# Exploring a nanobody against an Ldh family oxidoreductase

Our target was an Ldh family oxidoreductase: MALESFKAQISLLLEEMVNQPEDQHEIQEQLREKLREMRAMGLPLPADLVELEKRLDDDFYAAGT

Our starting nanobody, numbered sequentially along its chain, was: QVQLQESGGGSVQAGGSLRLSCVASGSSGGPYMRDWYRQAPGKQRELVAGIDSDGTTDYGDFVKGRFTISRDNAKNTVYLQMDSLKPEDTAVYYCAALSFGDRRPIYFYWGHGTQVTVSS

Here is the predicted structure of the unmutated complex.
């Protein structure tokens, strides 16, 4: 239930990032917030979302500045 | 680079079943989070089902219980078994994948879509 809702929101944000690259920083912030919400609710992150979280902290900010 | 190709769409009567397939090809080194979305004319695209690289599955509230996502890693293929179809399931169904490369940024890929039409 809650996991499926968060995955759906994350997938839609990822689609927006591909379609609207000029908004990439804003979308990255929204992705981080969503992952933080999942952890705050005690939801276990599947392996692919853990990797996404890691890359958001390292790759996008470093590349985007 | 990953390319996604959907198949298995078509027309069925209400109550019928279809099985969609999504084959991933290209630089596919490992499993990907694979999702199915759908979009009907005049409506927003919505998540139908997803399967993570570790096998965790997820479903949109509207399809829970009627659809089953699965994967065959040997064929790099993800399936959506759609049972008890209703006319409101009529839409173009898209496969999507989240992928990561070495030191590369996050990739998100879409297929071209396959039409599903359910008649009463």
């Amino acid at each position: 239930m809650a996991l499926e809702s968060f995955k759906a929101q994350i997938s839609l944000l990822l689609e927006e990032m591909v379609n609207q690259p000029e908004d990439q920083h804003e979308i990255q912030e929204q992705l981080r917030e969503k992952l933080r919400e999942m952890r705050a609710m005690g939801l276990p992150l599947p392996a692919d979302l853990v990797e996404l979280e890691k890359r958001l902290d390292d790759d996008f900010y470093a590349a985007g500045t | 680079q990953v390319q996604l190709q959907e198949s298995g769409g078509g027309s069925v009567q209400a109550g019928g079943s279809l099985r969609l397939s999504c084959v991933a090809s290209g630089s596919s080194g490992g499993p990907y989070m694979r999702d199915w979305y759908r979009q009907a004319p005049g409506k927003q695209r919505e998540l139908v089902a997803g399967i993570d690289s570790d096998g965790t599955t997820d479903y949109g509230d509207f399809v829970k219980g009627r659809f089953t996502i699965s994967r065959d890693n040997a064929k790099n293929t993800v399936y959506l078994q759609m049972d008890s179809l209703k006319p409101e399931d009529t839409a173009v169904y898209y496969c999507a994948a989240l992928s990561f490369g070495d030191r590369r940024p996050i990739y998100f890929y879409w297929g071209h879509g396959t039409q599903v039409t359910v008649s009463s």

Every structure and every effect on binding here was predicted by computer, and none was measured.

## Step 1: Y32G/F108Y

We began with the nanobody's Y32 in CDR1 and F108 in CDR3, whose contacts were unknown because the starting design had no reliable placement on the target.

Y32G/F108Y was a better predicted binder and became the current lead. Y108 hydrogen-bonded to target S11 and lay against S11, L14 and E15, while G32 grazed target D48. The added hydroxyl may have helped, as may the lost bulk at 32.

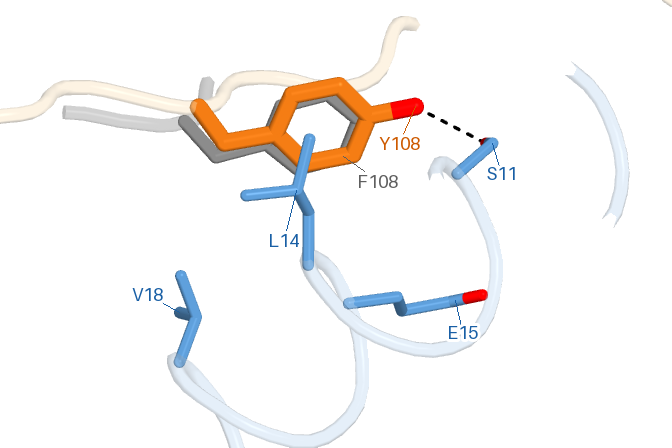
F108Y is shown with the old side chain gray, the new one orange, and target S11, L14, E15 and V18 blue. Dashes in these pictures mark polar contacts in a single prediction; the text follows the consensus of the predictions, so the two can differ.

## Step 2: L98G/G101R

In CDR3, L98 lightly touched target L14, D48, L49 and L52, and the backbone of G101 hydrogen-bonded to target R55.

L98G/G101R gave a far poorer predicted binder, and the current lead stayed. No dependable pose emerged. Arginine may have been repelled by R55, or removing leucine may have left a hollow.

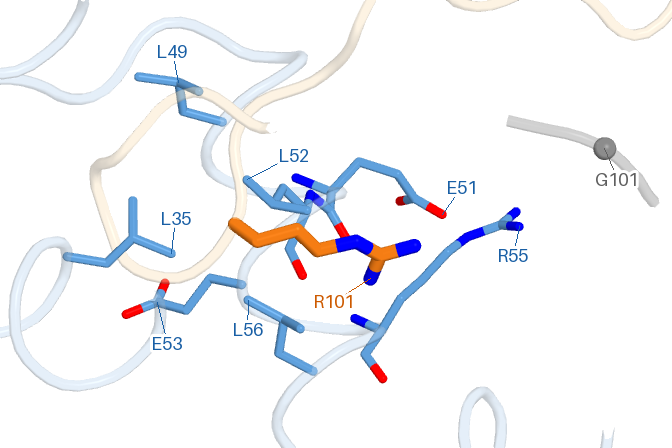
G101R is overlaid on the earlier pose near target E51, L52 and R55.

## Step 3: G30Y/D52L

The nanobody's G30 had no consistent contact. Its D52, in CDR2, rested against target P46 and the similarly charged D48, and hydrogen-bonded to the backbone of target A47.

With G30Y/D52L we had a better predicted binder, and both changes were carried forward. The new leucine packed against target K7, P46 and L49, while Y30 found no steady partner. The pose shifted: binder D35 gained a hydrogen bond to target S11, binder Y37 moved from target K7 and A8 to S11 and E15, and binder M33 left target L49. Trading charge repulsion for nonpolar packing plausibly helped, though D52L was never tested alone.

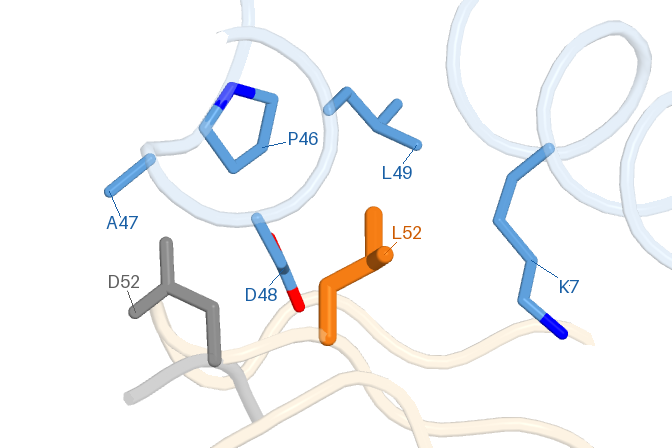
D52L appears with target K7, P46, D48 and L49.

## Step 4: L98F/I106D

Back in CDR3, L98 now sat against target L14 and L52, and I106 against target L52, R55 and L56.

L98F/I106D was a much poorer predicted binder and was dropped. It could not be placed reliably. Burying a carboxylate among leucines is costly, which could explain this, but phenylalanine might also have crowded the site.

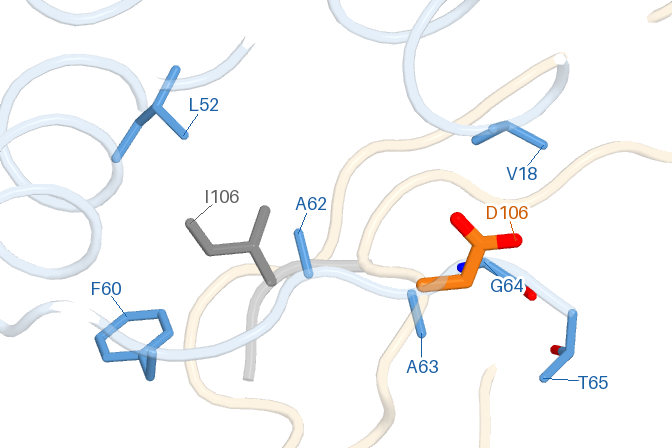
I106D is superimposed on the earlier pose with target V18, L52 and F60.

## Step 5: D35Y/I106Q

Binder D35 formed a salt bridge with target K7 and a hydrogen bond with S11, while binder I106 covered target L52, R55 and L56.

D35Y/I106Q proved a far poorer predicted binder, with no convincing pose, so the current lead stood. Tyrosine could not supply the salt bridge, and glutamine was polar for a leucine patch; either could have been responsible.

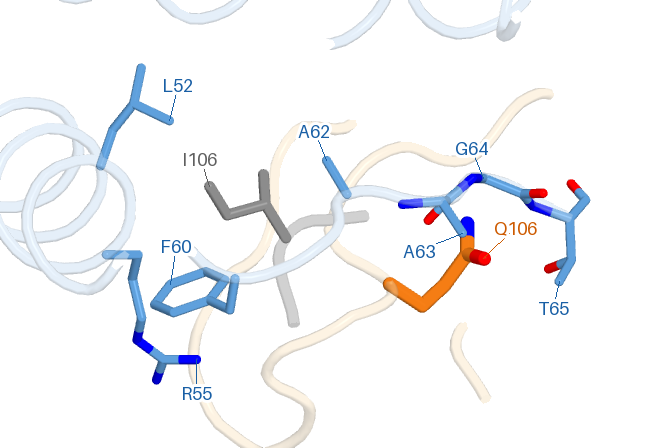
I106Q is laid onto the earlier pose beside target L52, R55 and F60.

## Step 6: S53A/P105G

The nanobody's S53 hydrogen-bonded to target D48 through both backbone and side chain. Its P105 made a backbone hydrogen bond to target R55.

S53A/P105G took over as the current lead, being a better predicted binder. Both backbone bonds survived, and A53 packed against D48, although binder R104 lost its packing on target R55 and its salt bridge to target D58. The contacts did not readily explain the gain; perhaps glycine let the loop relax.

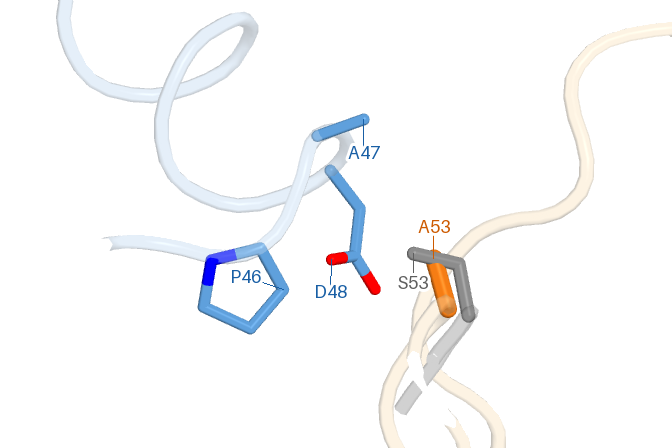
S53A is drawn with target P46, A47 and D48.

## Step 7: F100I/R104G

In CDR3, the ring of F100 lay across target E51, L52 and R55, whereas R104 only brushed target R55, D58, D59 and A62.

F100I/R104G made a far poorer predicted binder and was set aside. Its placement was uncertain. Branched isoleucine may have been no substitute for a flat ring, or another glycine may have left the loop too floppy.

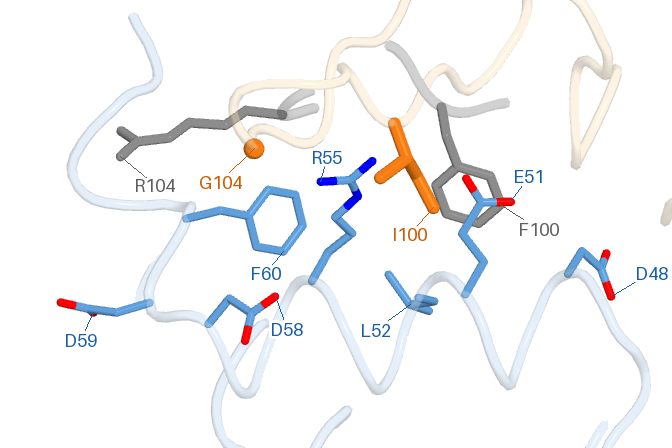
F100I/R104G is shown with target E51, L52, R55 and D58.

## Step 8: A53S/Y108H

Binder A53 held target D48 through packing and a backbone hydrogen bond, and binder Y108 leaned on target L14, E15 and V18.

A much poorer predicted binder came from A53S/Y108H, which lacked a trustworthy pose and was not kept. Since serine at 53 had allowed a pose earlier, suspicion fell more on the smaller, more polar histidine.

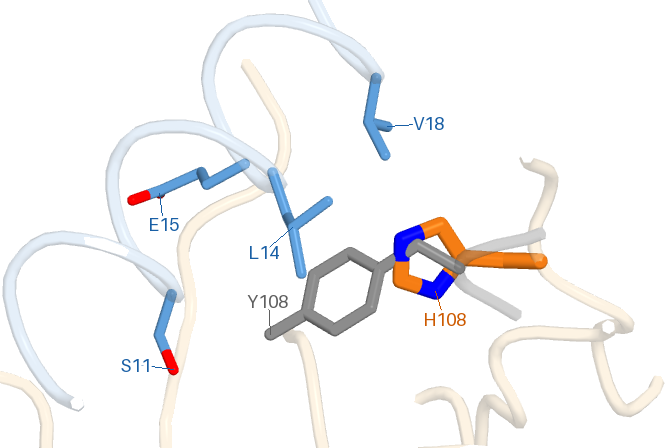
Y108H appears beside target S11, L14, E15 and V18.

## Step 9: D54S/R103Y

Next came the nanobody's D54, which rested on target P46, and its R103, which skimmed target R55.

D54S/R103Y was a far poorer predicted binder, leaving the current lead in place. No reliable complex emerged, and those modest contacts did not explain so large a loss.

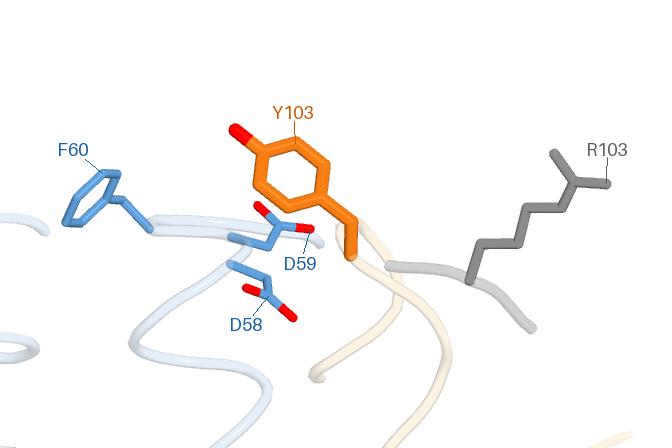
R103Y is overlaid on the earlier pose near target D58, D59 and F60.

## Step 10: L52R/R104D

The nanobody's own L52 nestled among target K7, P46, D48 and L49. Its R104 made glancing contact with target R55, D58, D59 and A62.

L52R/R104D was rejected as a much poorer predicted binder, with no clear pose. Both changes risked repulsion: arginine near target K7, and aspartate near target D58 and D59. Lost leucine packing may have added to the cost.

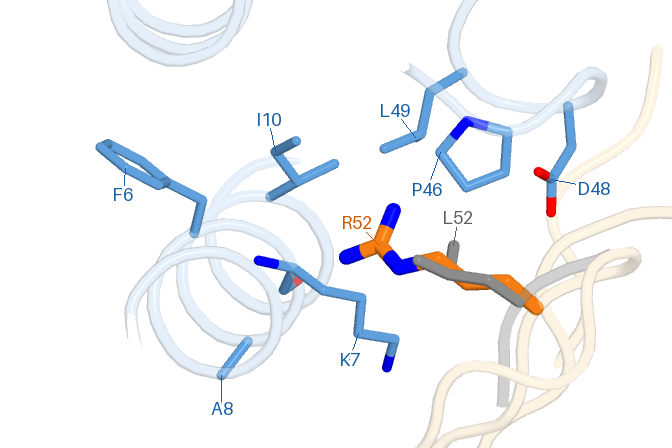
L52R is set onto the earlier pose among target K7, P46, D48 and L49.

## Step 11: F100H/G101S

These CDR3 neighbours shared target R55: F100 packed against it, along with E51 and L52, and G101 bonded to it through the backbone.

F100H/G101S yielded a far poorer predicted binder, which had no dependable placement and was discarded. Histidine may have been too polar, or the loop may have needed a backbone shape that favors glycine.

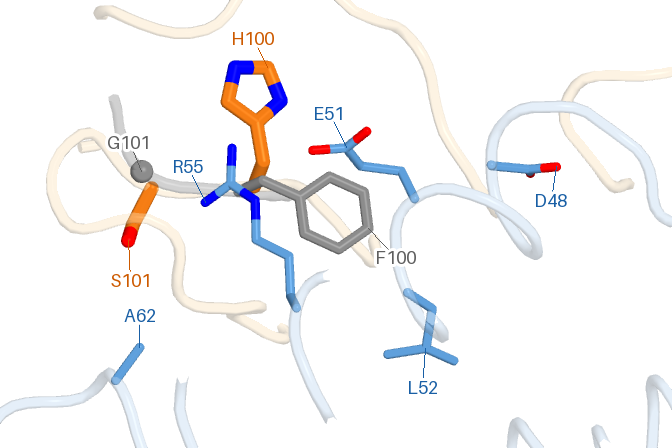
F100H/G101S is superimposed on the earlier pose with target E51, L52 and R55.

## Step 12: T56D/G105N

Binder T56 touched target L3, and the backbone of binder G105 hydrogen-bonded to target R55.

The current lead stayed, as T56D/G105N was a far poorer predicted binder. N105 kept the backbone bond and binder R104 gained packing on target D58, but D56 had no steady contact. The nanobody's own D58 also lost its packing on target E4 and its salt bridge to K7, suggesting that CDR2 had loosened.

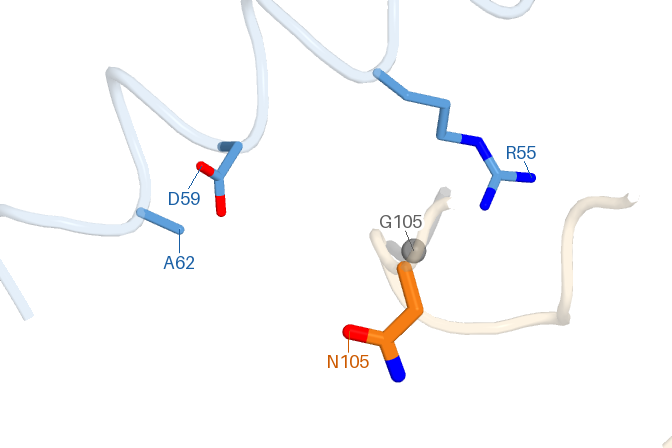
G105N is drawn with target R55, D59 and A62.

## Step 13: R103Y/I106Q

In CDR3, R103 just reached target R55, while I106 pressed against target L52, R55 and L56.

R103Y/I106Q turned out a much poorer predicted binder and went no further. Neither new residue held a steady contact. Binder Y30 lost a hydrogen bond to target A47, binder L98 traded target L14 for D48, and binder Y107 picked up target M17 and L52. Those gains apparently could not replace what was lost, notably the isoleucine's packing.

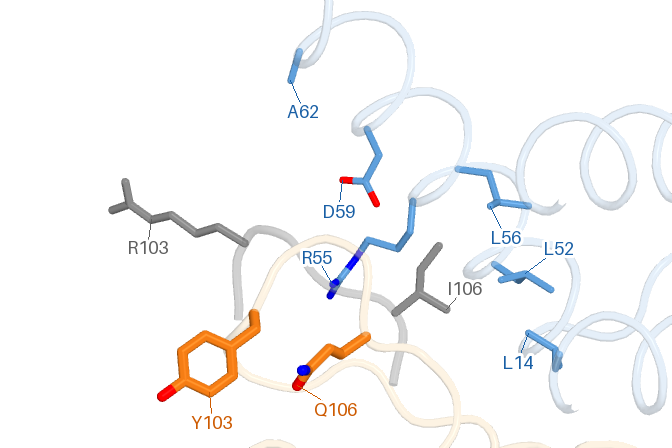
R103Y/I106Q appears with target L14, L52, R55 and L56.

## Step 14: L52S/Y108D

Binder L52 contacted target K7, P46, D48 and L49, and binder Y108 contacted target L14, E15 and V18.

L52S/Y108D produced a far poorer predicted binder, without a credible pose, and was dropped. Both changes removed nonpolar surface, and the aspartate may also have been repelled by E15.

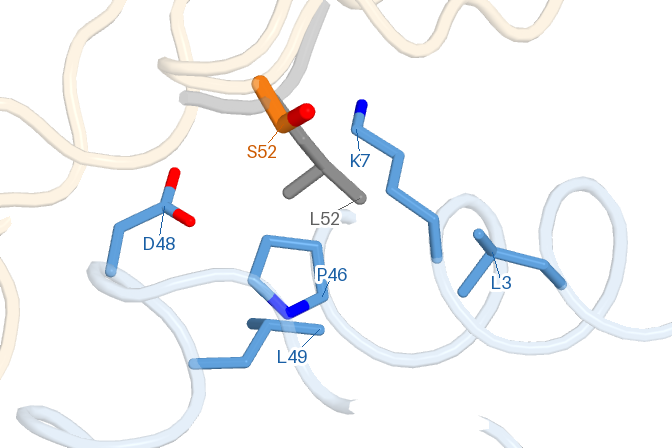
L52S is laid onto the earlier pose near target K7, P46, D48 and L49.

## Step 15: G105N/Y108M

Within CDR3, G105 offered its backbone to target R55, and Y108 spread over target L14, E15 and V18.

As a much poorer predicted binder, G105N/Y108M was not retained. It had no reliable placement. Flexible methionine may have failed to replace the ring, but G105N had also appeared in a losing pair, so the cause stayed open.

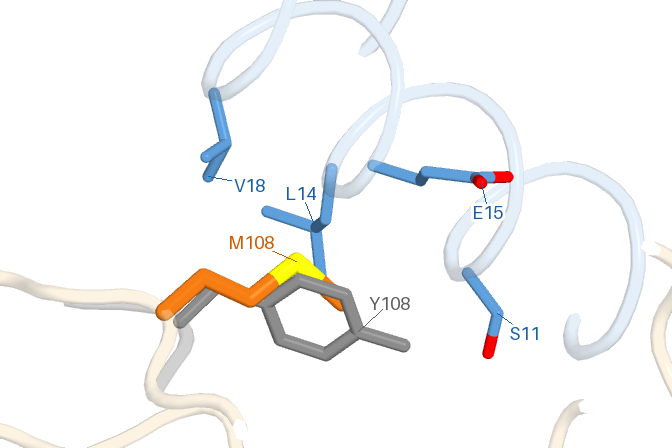
Y108M is overlaid on the earlier pose with target L14, E15 and V18.

## Step 16: D58S/F100M

The nanobody's D58 lay against target E4 and K7, forming a salt bridge with the lysine. Its F100 covered target E51, L52 and R55.

D58S/F100M was a far poorer predicted binder, and the current lead held. S58 kept the packing without the salt bridge, while M100 touched target D48 and E51, leaving L52 and R55. Either loss could have outweighed a new backbone bond from binder R103 to target R55.

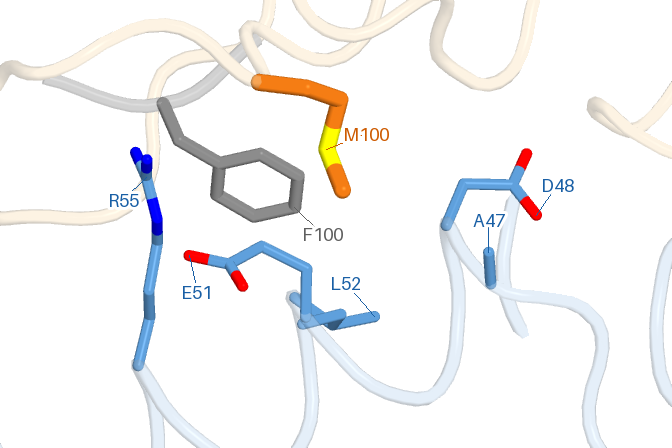
F100M is shown with target D48, E51, L52 and R55.

## Step 17: D54Y/G105H

Binder D54 sat against target P46, and binder G105 made its backbone bond to target R55.

With D54Y/G105H came a much poorer predicted binder, which was set aside. Its pose was uncertain, and either ring may have been too bulky for its loop position.

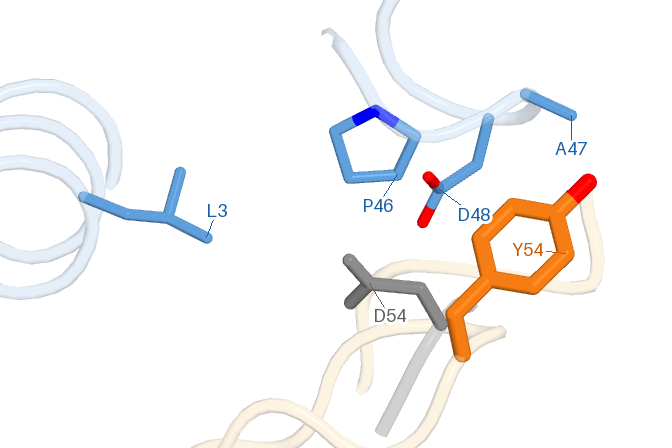
D54Y is superimposed on the earlier pose near target L3, P46 and D48.

## G30Y/Y32G/D52L/S53A/P105G/F108Y

The best design was the one from step 6, a far better predicted binder than the start, with a confidently modelled interface: QVQLQESGGGSVQAGGSLRLSCVASGSSGYPGMRDWYRQAPGKQRELVAGILADGTTDYGDFVKGRFTISRDNAKNTVYLQMDSLKPEDTAVYYCAALSFGDRRGIYYYWGHGTQVTVSS

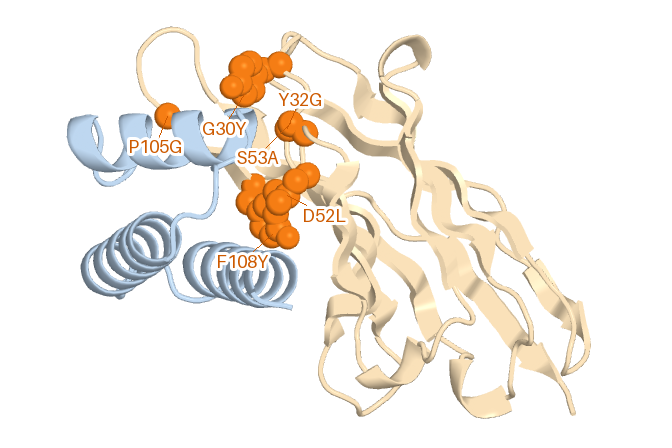
The final complex is shown with the target pale blue, the nanobody pale orange, and side chains differing from the start as orange spheres.

So what did this target want? Because changes came in pairs, our preferences for single positions remained inferences.

The predictions favored nonpolar and aromatic side chains over the target's helical leucines. In CDR3, that meant L98 on target L14, F100 and I106 around target L52 and R55, and Y108 on target L14, E15 and V18. In CDR2, they favored leucine at 52, beside target P46 and L49.

Polar contacts surrounded that packing. Acidic binder residues D35 and D58 paired with target K7, and binder Y30 and Y37 hydrogen-bonded to the backbones of target A47 and S11, respectively. Small residues were favored at three positions that bonded through the nanobody's backbone: A53 to target D48, and G101 and G105 to target R55.

The predictions disfavored designs with charged or polar residues at binder positions 52 and 106, replacements for F100 or Y108, lost salt bridges to target K7, or larger residues at 101 and 105. Even the lightly engaged binder residues D54, R103 and R104 were changed only in far poorer predicted binders, so sparse contact was no assurance that a position was free to vary.